User: How does this 77-residue minibinder sit on its target, an ACT domain-containing protein?

Target: MEPPVIVEPGSPVRQFAVMLPNRAGALAALVKLLRTSAIEVLGLSVQDSRDATIARLILSDPDTAEHIFIEKGIPHTTCDVIVVALRESGPGLLQCLDHLMGAETNIDFAYSLMPGPEGRSMLAMHVEDYEFAVTVLQTSGFKLMYQEDLSR

Starting design: SAIESEIAMNQARNAILLFLIQEEGDMEATLRVIQGFIRDQNQENLDRLERFVNDMLEEFEGDELLIRARDLVREAQ

Structure prediction before any mutation:
Amino acid sequence: MEPPVIVEPGSPVRQFAVMLPNRAGALAALVKLLRTSAIEVLGLSVQDSRDATIARLILSDPDTAEHIFIEKGIPHTTCDVIVVALRESGPGLLQCLDHLMGAETNIDFAYSLMPGPEGRSMLAMHVEDYEFAVTVLQTSGFKLMYQEDLSR
Amino acid sequence: SAIESEIAMNQARNAILLFLIQEEGDMEATLRVIQGFIRDQNQENLDRLERFVNDMLEEFEGDELLIRARDLVREAQ
Repeated sequence: MEPPVIVEPGSPVRQFAVMLPNRAGALAALVKLLRTSAIEVLGLSVQDSRDATIARLILSDPDTAEHIFIEKGIPHTTCDVIVVALRESGPGLLQCLDHLMGAETNIDFAYSLMPGPEGRSMLAMHVEDYEFAVTVLQTSGFKLMYQEDLSR
Repeated sequence: SAIESEIAMNQARNAILLFLIQEEGDMEATLRVIQGFIRDQNQENLDRLERFVNDMLEEFEGDELLIRARDLVREAQ
């Protein structure tokens, strides 16, 4: 067991939430926009609600993406999300969730960042207390990913 | 559990969407995710995935991944 090391945290991963009409054409239009941009999409999660579709995005160049969304008039919000590198799909995910639930940290949403070549799966999560959740996960031995790790 | 089901559904949809976004997406890796979903998930989730794939096919007519995904889901139903 390695002792904890005081490491300056990186920048929190910025997630975009794009609000779309609950129509297949709206989601496809977003996909086509992202396909033609120079921005690498590292993760995408789609959540349907009663009157809207929410597309959550983790991007390699969030500043450029925000500029494009503003220029194209695409309604969006941003929030900070925790991203952890998992050793295994499934069991590693459940272990991560169990640690946070055991620490009584509420998770508003979670989704995987995948697929790609064989390597670590990553899990994105939104929690109310970012700094506390980071501490819980670091002391439990999970590797945290920061925006600098994703923005190359 | 319900959380595990939603995570699996998101994984399958996200894999498809990321393939559609990428200029040179990994077809084999994406199909493996879809096949795993089909193997592990109930009929309700298969219906949800089929609906998603059909919706995307309307917008990405002729896409090879979407066609193969649709065929795989239909065969499992």

Reply: All structures and binding effects described here are computed, not measured. The binder's first helix lies along a target strand. Binder R13 and N14 hydrogen-bond to the backbone of target V46 and L44 respectively, and R13 forms a salt bridge with target D48. Binder L17, L18 and I21 cover a nonpolar patch made of target V31, L34, V41, L44 and M114. Binder D55, M56 and E59 in the third helix, with F60 in the following loop, meet the target helix that includes A24, A28 and K32. This design is the first parent, and any candidate that outranks its parent replaces it.

User: What does the binder mutation M56→E do?

Reply: It is predicted to impair binding. The methionine rests against target A28, while the glutamate candidate has no reliable placement on the target. A charge is probably poorly suited to this nonpolar spot.

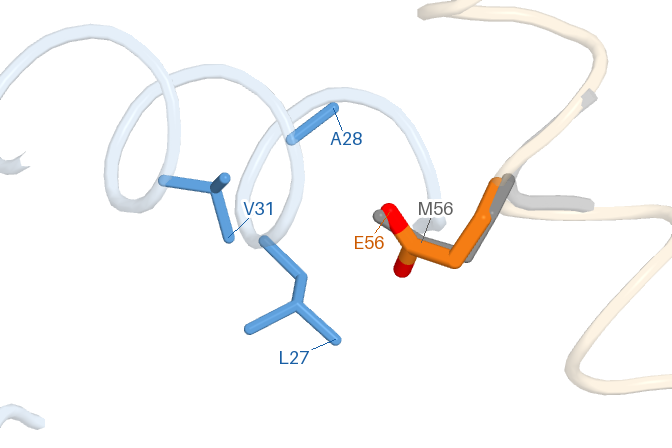
M56→E overlaid on the parent's pose near target L27, A28 and V31, with the old side chain gray, the new one orange and target residues blue. Only one of the repeated predictions is pictured each time, with dashes for its possible hydrogen bonds; the description keeps to bonds found in a majority of the models.

User: What about L20→F, in the first helix?

Reply: Predicted binding is reduced. L20 hydrogen-bonds to target R35 through its backbone, which phenylalanine could also do, so that contact does not explain the loss. The ring may be hard to accommodate, but the modelled complex is too uncertain to tell.

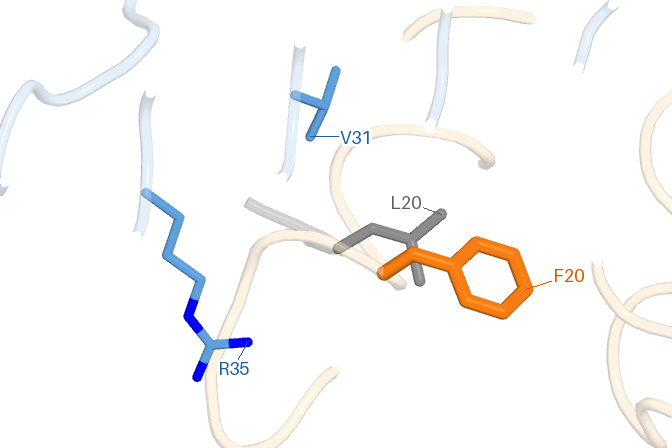
L20→F beside target V31 and R35.

User: And L17→M + L18→R?

Reply: The pair is predicted to be very harmful. Both leucines touch target L44, and L18 also reaches target M114. The candidate has no dependable pose. Placing a charged arginine on that nonpolar surface is a plausible cause, though the two mutations cannot be separated here.

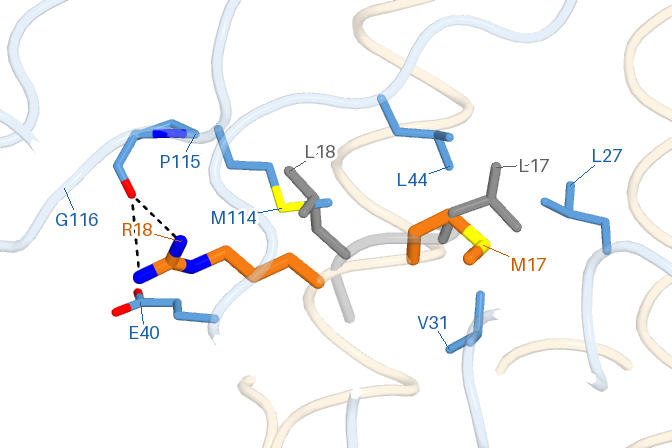
L17→M + L18→R among target residues including L27, V31, L44 and M114.

User: How does Q11→M + F60→Q fare?

Reply: It is predicted to impair binding. Q11, in the first helix, has no consistent partner in the parent, whereas F60 lies across target A28, V31 and K32. Losing that ring seems the likelier cause, but the mutations come together and their new contacts are uncertain.

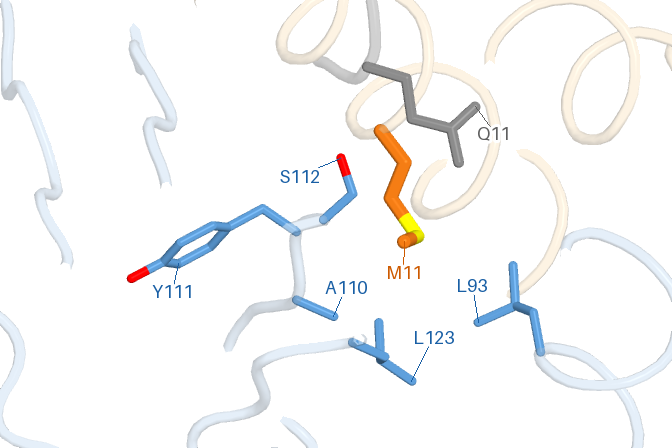
Q11→M near target L93, A110, Y111, S112 and L123.

User: What is the effect of A15→M + I21→H?

Reply: Together they are predicted to be harmful. Both sit in the first helix, where A15 has no regular contact with the target and I21 nestles among target V31, L34 and V41. The candidate cannot be placed with confidence. A polar histidine ring probably suits that greasy cluster less well than isoleucine does, although the methionine may contribute too.

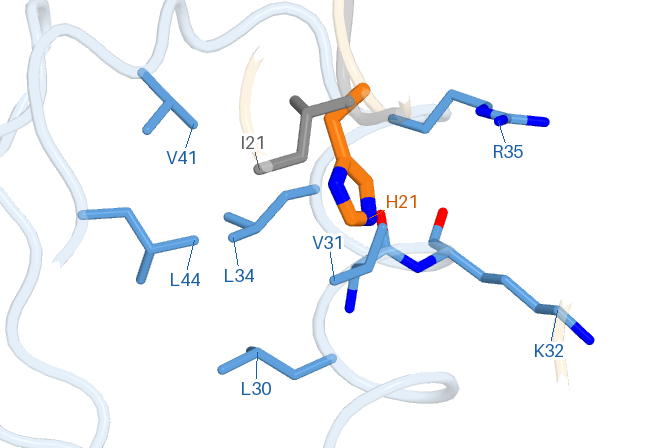
I21→H overlaid on the parent's pose, near target residues including V31, L34, V41 and L44.

User: What happens with I7→V?

Reply: Predicted binding is essentially unchanged. I7, early in the first helix, makes no lasting contact, and the smaller valine touches target A110. That small nonpolar contact apparently adds little, and the starting design remains the parent.

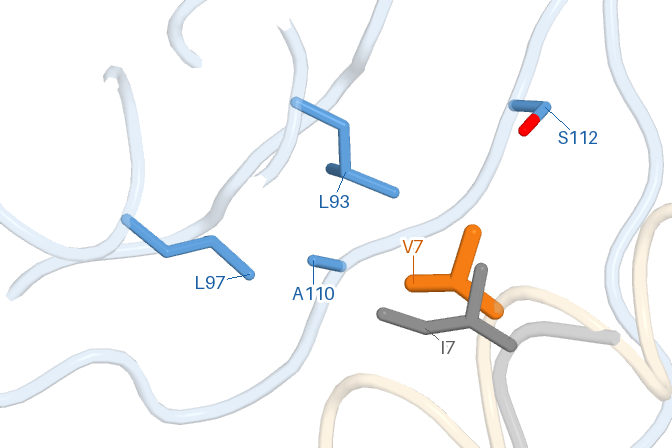
I7→V near target L93, L97, A110 and S112.

User: How about I3→W + Q22→H?

Reply: This pair is predicted to improve binding. The two positions lie at opposite ends of the first helix, and neither engages the target consistently in the parent. The tryptophan reaches target L97, I107 and F109, while the histidine just grazes target E40 and V41. A large aromatic ring covering more nonpolar surface is a reasonable explanation, but this candidate does not divide the credit. Both mutations carry forward into the new parent.

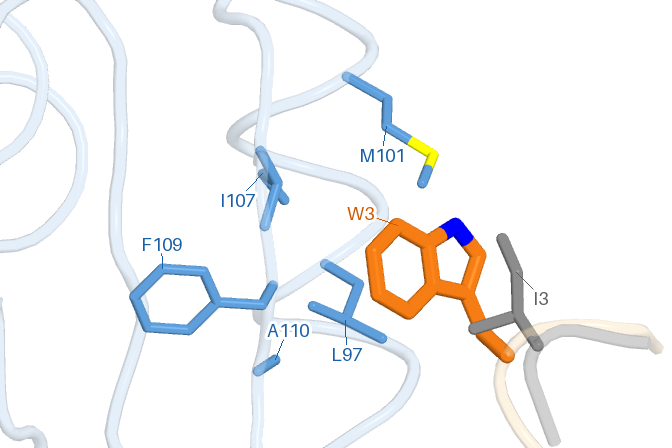
I3→W with target L97, M101, I107, F109 and A110.

User: What does M56→N do on that parent?

Reply: Predicted binding is sharply reduced. Here the methionine leans on target L27, and with asparagine no trustworthy pose emerges. Asparagine is uncharged, so taken with the glutamate result, this suggests that the position needs a nonpolar side chain and that avoiding charge is not enough.

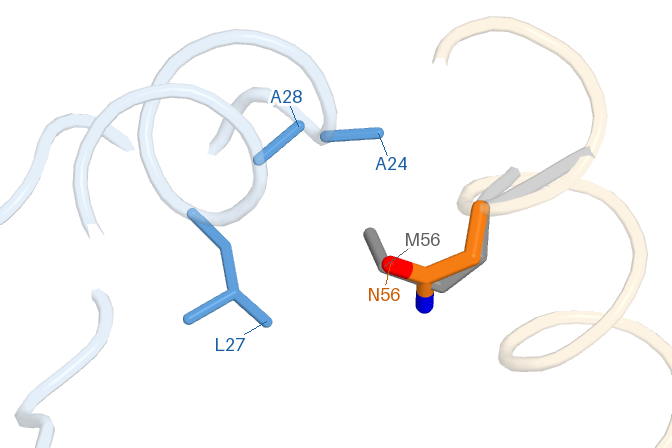
M56→N overlaid on the parent's pose beside target A24, L27 and A28.

User: And I7→M?

Reply: It is predicted to be helpful. The contacts do not show why: in this parent I7 touches target L93, whereas the methionine has no consistent target partner. Methionine generally suits a helix better than a β-branched residue such as isoleucine or valine, which might play a part. M7 joins W3 and H22 in the parent.

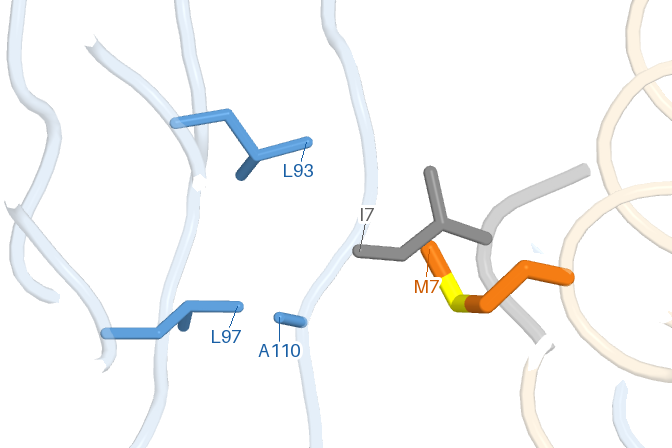
I7→M near target L93, L97 and A110.

User: What comes of N14→T + L17→S?

Reply: The combination is predicted to be harmless, with no clear gain. N14 hydrogen-bonds to the backbone of target L44 and V46, and threonine keeps only the bond to L44. L17 lies against target L27, L44 and V46, while the small serine only brushes target V31 and L44.

Contacts also move elsewhere. Binder L20 now meets target V31, and binder F52 and M56 meet target L27, while binder L18, D55 and F60 lose touch with target L44, A24 and A28 respectively. The new packing may offset the losses. The parent keeps N14 and L17.

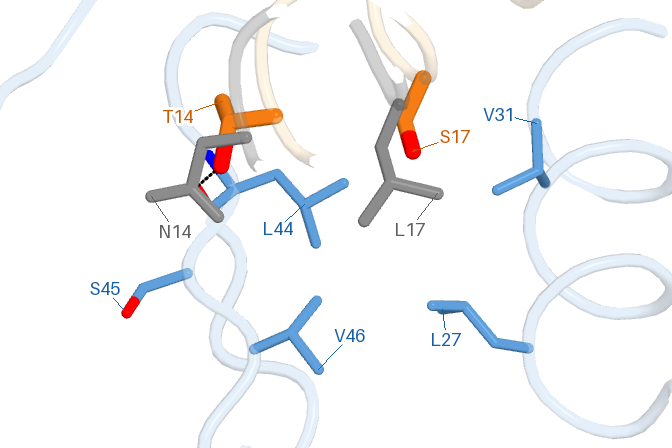
N14→T + L17→S with target L27, V31, L44, S45 and V46.

User: Back in the third helix, what about E59→L?

Reply: It is predicted to impair binding severely. The glutamate sits against target G25 and A28, and its backbone hydrogen-bonds to target K32. Leucine touches target A24 and A28 but lacks that hydrogen bond. Because the bond comes from the backbone, its loss may reflect a small change in how the helix end sits. A negative charge near the lysine may also matter.

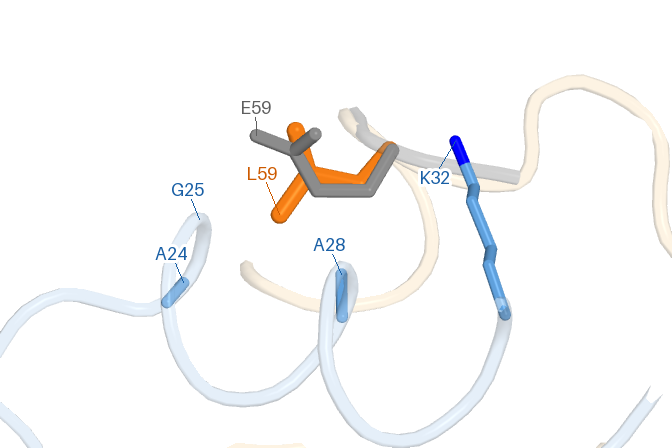
E59→L beside target A24, G25, A28 and K32.

User: How does the neighbouring F60→W do?

Reply: Predicted binding is greatly reduced. In this parent the phenylalanine spans target A28, V31, K32 and R35, but tryptophan retains only V31 and K32. Binder L18 also loses contact with target L44, although binder W3 gains target A110 and binder M7 gains target Y111. The larger ring probably cannot settle against the target helix in the same way, so shape seems to count as well as aromatic character.

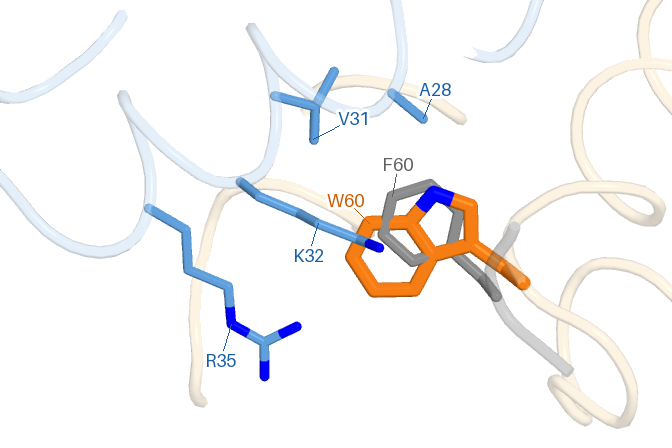
F60→W with target A28, V31, K32 and R35.

User: What about N14→K + L18→E?

Reply: These mutations are predicted to be very harmful together. In the parent, N14 bonds to the backbone of the target strand, and L18 covers target V41, L44 and M114. With both replaced, the binder finds no convincing position. Burying two charges in the middle of the interface is probably costly. Both candidates with a charge at position 18 fare badly, though each carries a second mutation.

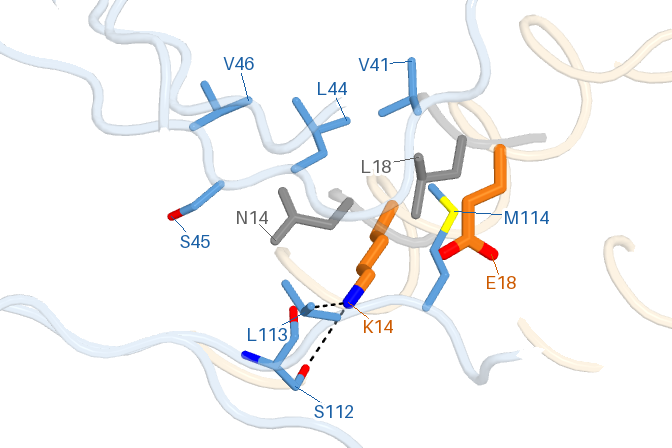
N14→K + L18→E among target residues including V41, L44, V46 and M114.

User: And H22→Q + E59→D?

Reply: The pair is predicted to impair binding. In this parent H22 rests on target V41 and hydrogen-bonds to its backbone, whereas the restored glutamine touches target M114 instead. Aspartate at 59 keeps the contact with target A28 and the backbone hydrogen bond to target K32, and even adds a salt bridge to that lysine. However, it no longer reaches target G25, and binder D55 loses target A24. Either mutation could be responsible, and the added salt bridge evidently does not make up the difference.

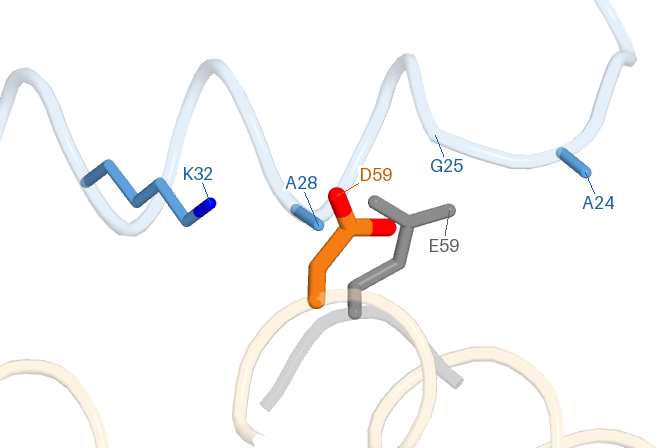
E59→D beside target A24, G25, A28 and K32.

User: What happens with M56→S?

Reply: Predicted binding is much reduced. The methionine touches target A24 in this parent, while serine makes no lasting contact. Binder W3 picks up target A110, without rescuing the candidate. Glutamate, asparagine and serine all do worse than methionine, which suggests that this stretch of target helix favors a long nonpolar partner.

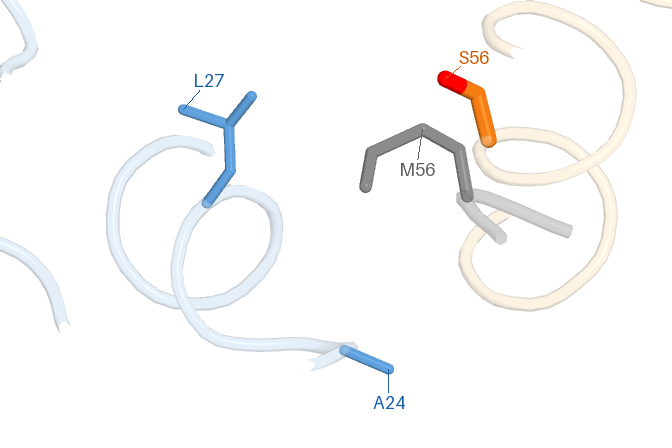
M56→S near target A24 and L27.

User: How does N10→H + L17→F fare?

Reply: It is predicted to be strongly harmful. N10, in the first helix, only skims target V46, while L17 fits among target L27, L44 and V46. The candidate's pose is too uncertain to give new contacts. Since serine at 17 is tolerated alongside T14, crowding by the phenyl ring is a plausible cause, but the histidine cannot be ruled out.

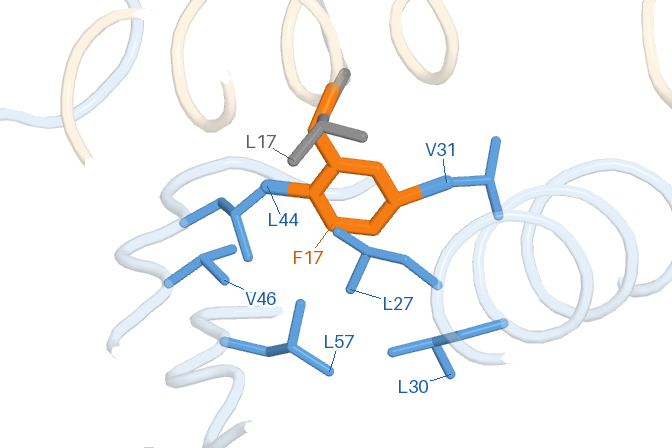
L17→F among target L27, L30, V31, L44, V46 and L57.

User: What does L18→A do?

Reply: This single mutation is predicted to impair binding greatly. Leucine bridges target V41, L44 and M114, and alanine scarcely reaches M114. The whole binder shifts: its R13 loses the salt bridge with target D48, its L17 leaves target L27, and its I21 leaves target L34. Binder W3, M7 and N10 gain contacts with target A110, Y111 and the S112 backbone respectively, but these do not compensate. The leucine's bulk appears to hold the first helix in place.

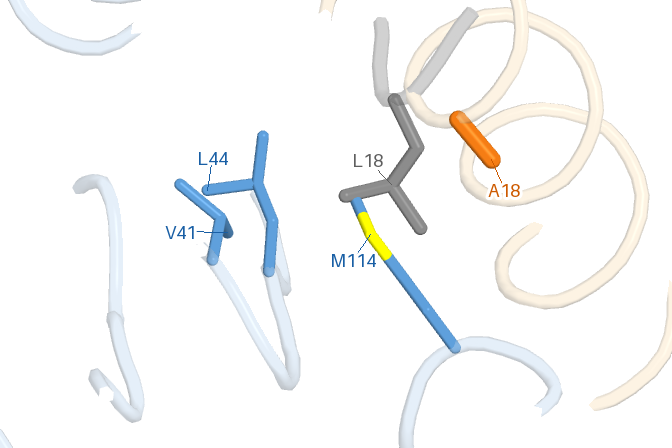
L18→A with target V41, L44 and M114.

User: And N14→Q?

Reply: Predicted binding is greatly improved. Asparagine hydrogen-bonds to the backbone of target L44 and V46, both in one strand. Glutamine keeps the L44 bond, trades the other for one to the backbone of target S112, and lies against target L44 and M114. Binder M7 gains target Y111, while binder L18 loses target L44. The extra methylene probably lets the amide link two target strands. Q14 carries forward.

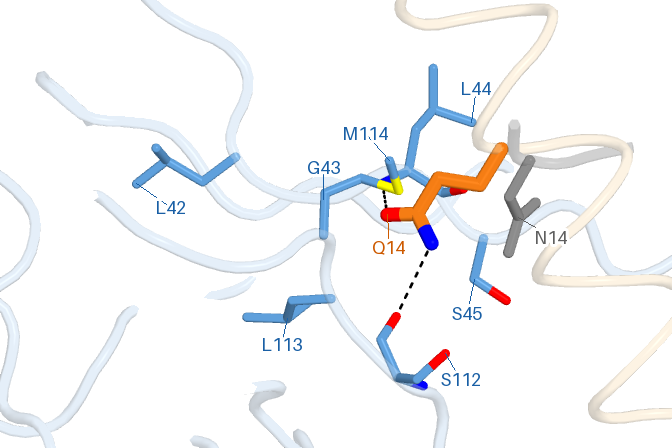
N14→Q among target residues including L44, S45, S112 and M114.

User: Which design ranks highest overall?

Reply: It is the candidate carrying I3→W + I7→M + N14→Q + Q22→H. Its predicted binding is far better than that of the starting design, and its interface is modelled with confidence.

Final design: SAWESEMAMNQARQAILLFLIHEEGDMEATLRVIQGFIRDQNQENLDRLERFVNDMLEEFEGDELLIRARDLVREAQ

In this model, binder W3 touches target L97, and binder M7 lies against target L93, Y111 and S112. Binder N10 and Q11 hydrogen-bond to target S45 and S112 respectively, and binder E23, in the loop after the first helix, forms a salt bridge with target R35.

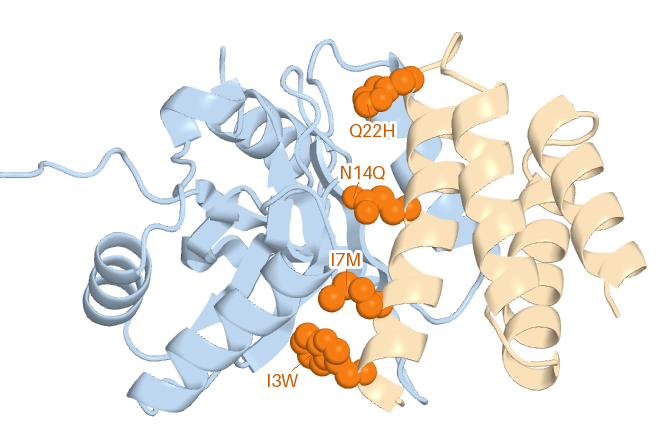
The whole final complex, with the target pale blue, the binder pale orange and the side chains that differ from the start as orange spheres.

User: So what does this target want from a binder?

Reply: The predictions favor a helix that combines hydrogen bonds to the target's backbone with close nonpolar packing. Glutamine at binder position 14 links target L44 and S112, flanked by binder R13 pairing with target D48 and binder H22 bonding to target V41. Leucine at 18 and isoleucine at 21 cover the central nonpolar patch. Tryptophan at 3, which is favored together with H22, and methionine at 7 extend the interface toward target L97 and L93. Against the target helix, the preferred residues are methionine at 56, glutamate at 59 and phenylalanine at 60.

The predictions disfavor polar side chains at 56, alanine at 18, leucine at 59, and added bulk at 20 or 60. With less certainty, because the evidence comes from paired mutations, they also disfavor charges at 14 and 18, phenylalanine at 17, and polar residues at 21 and 60.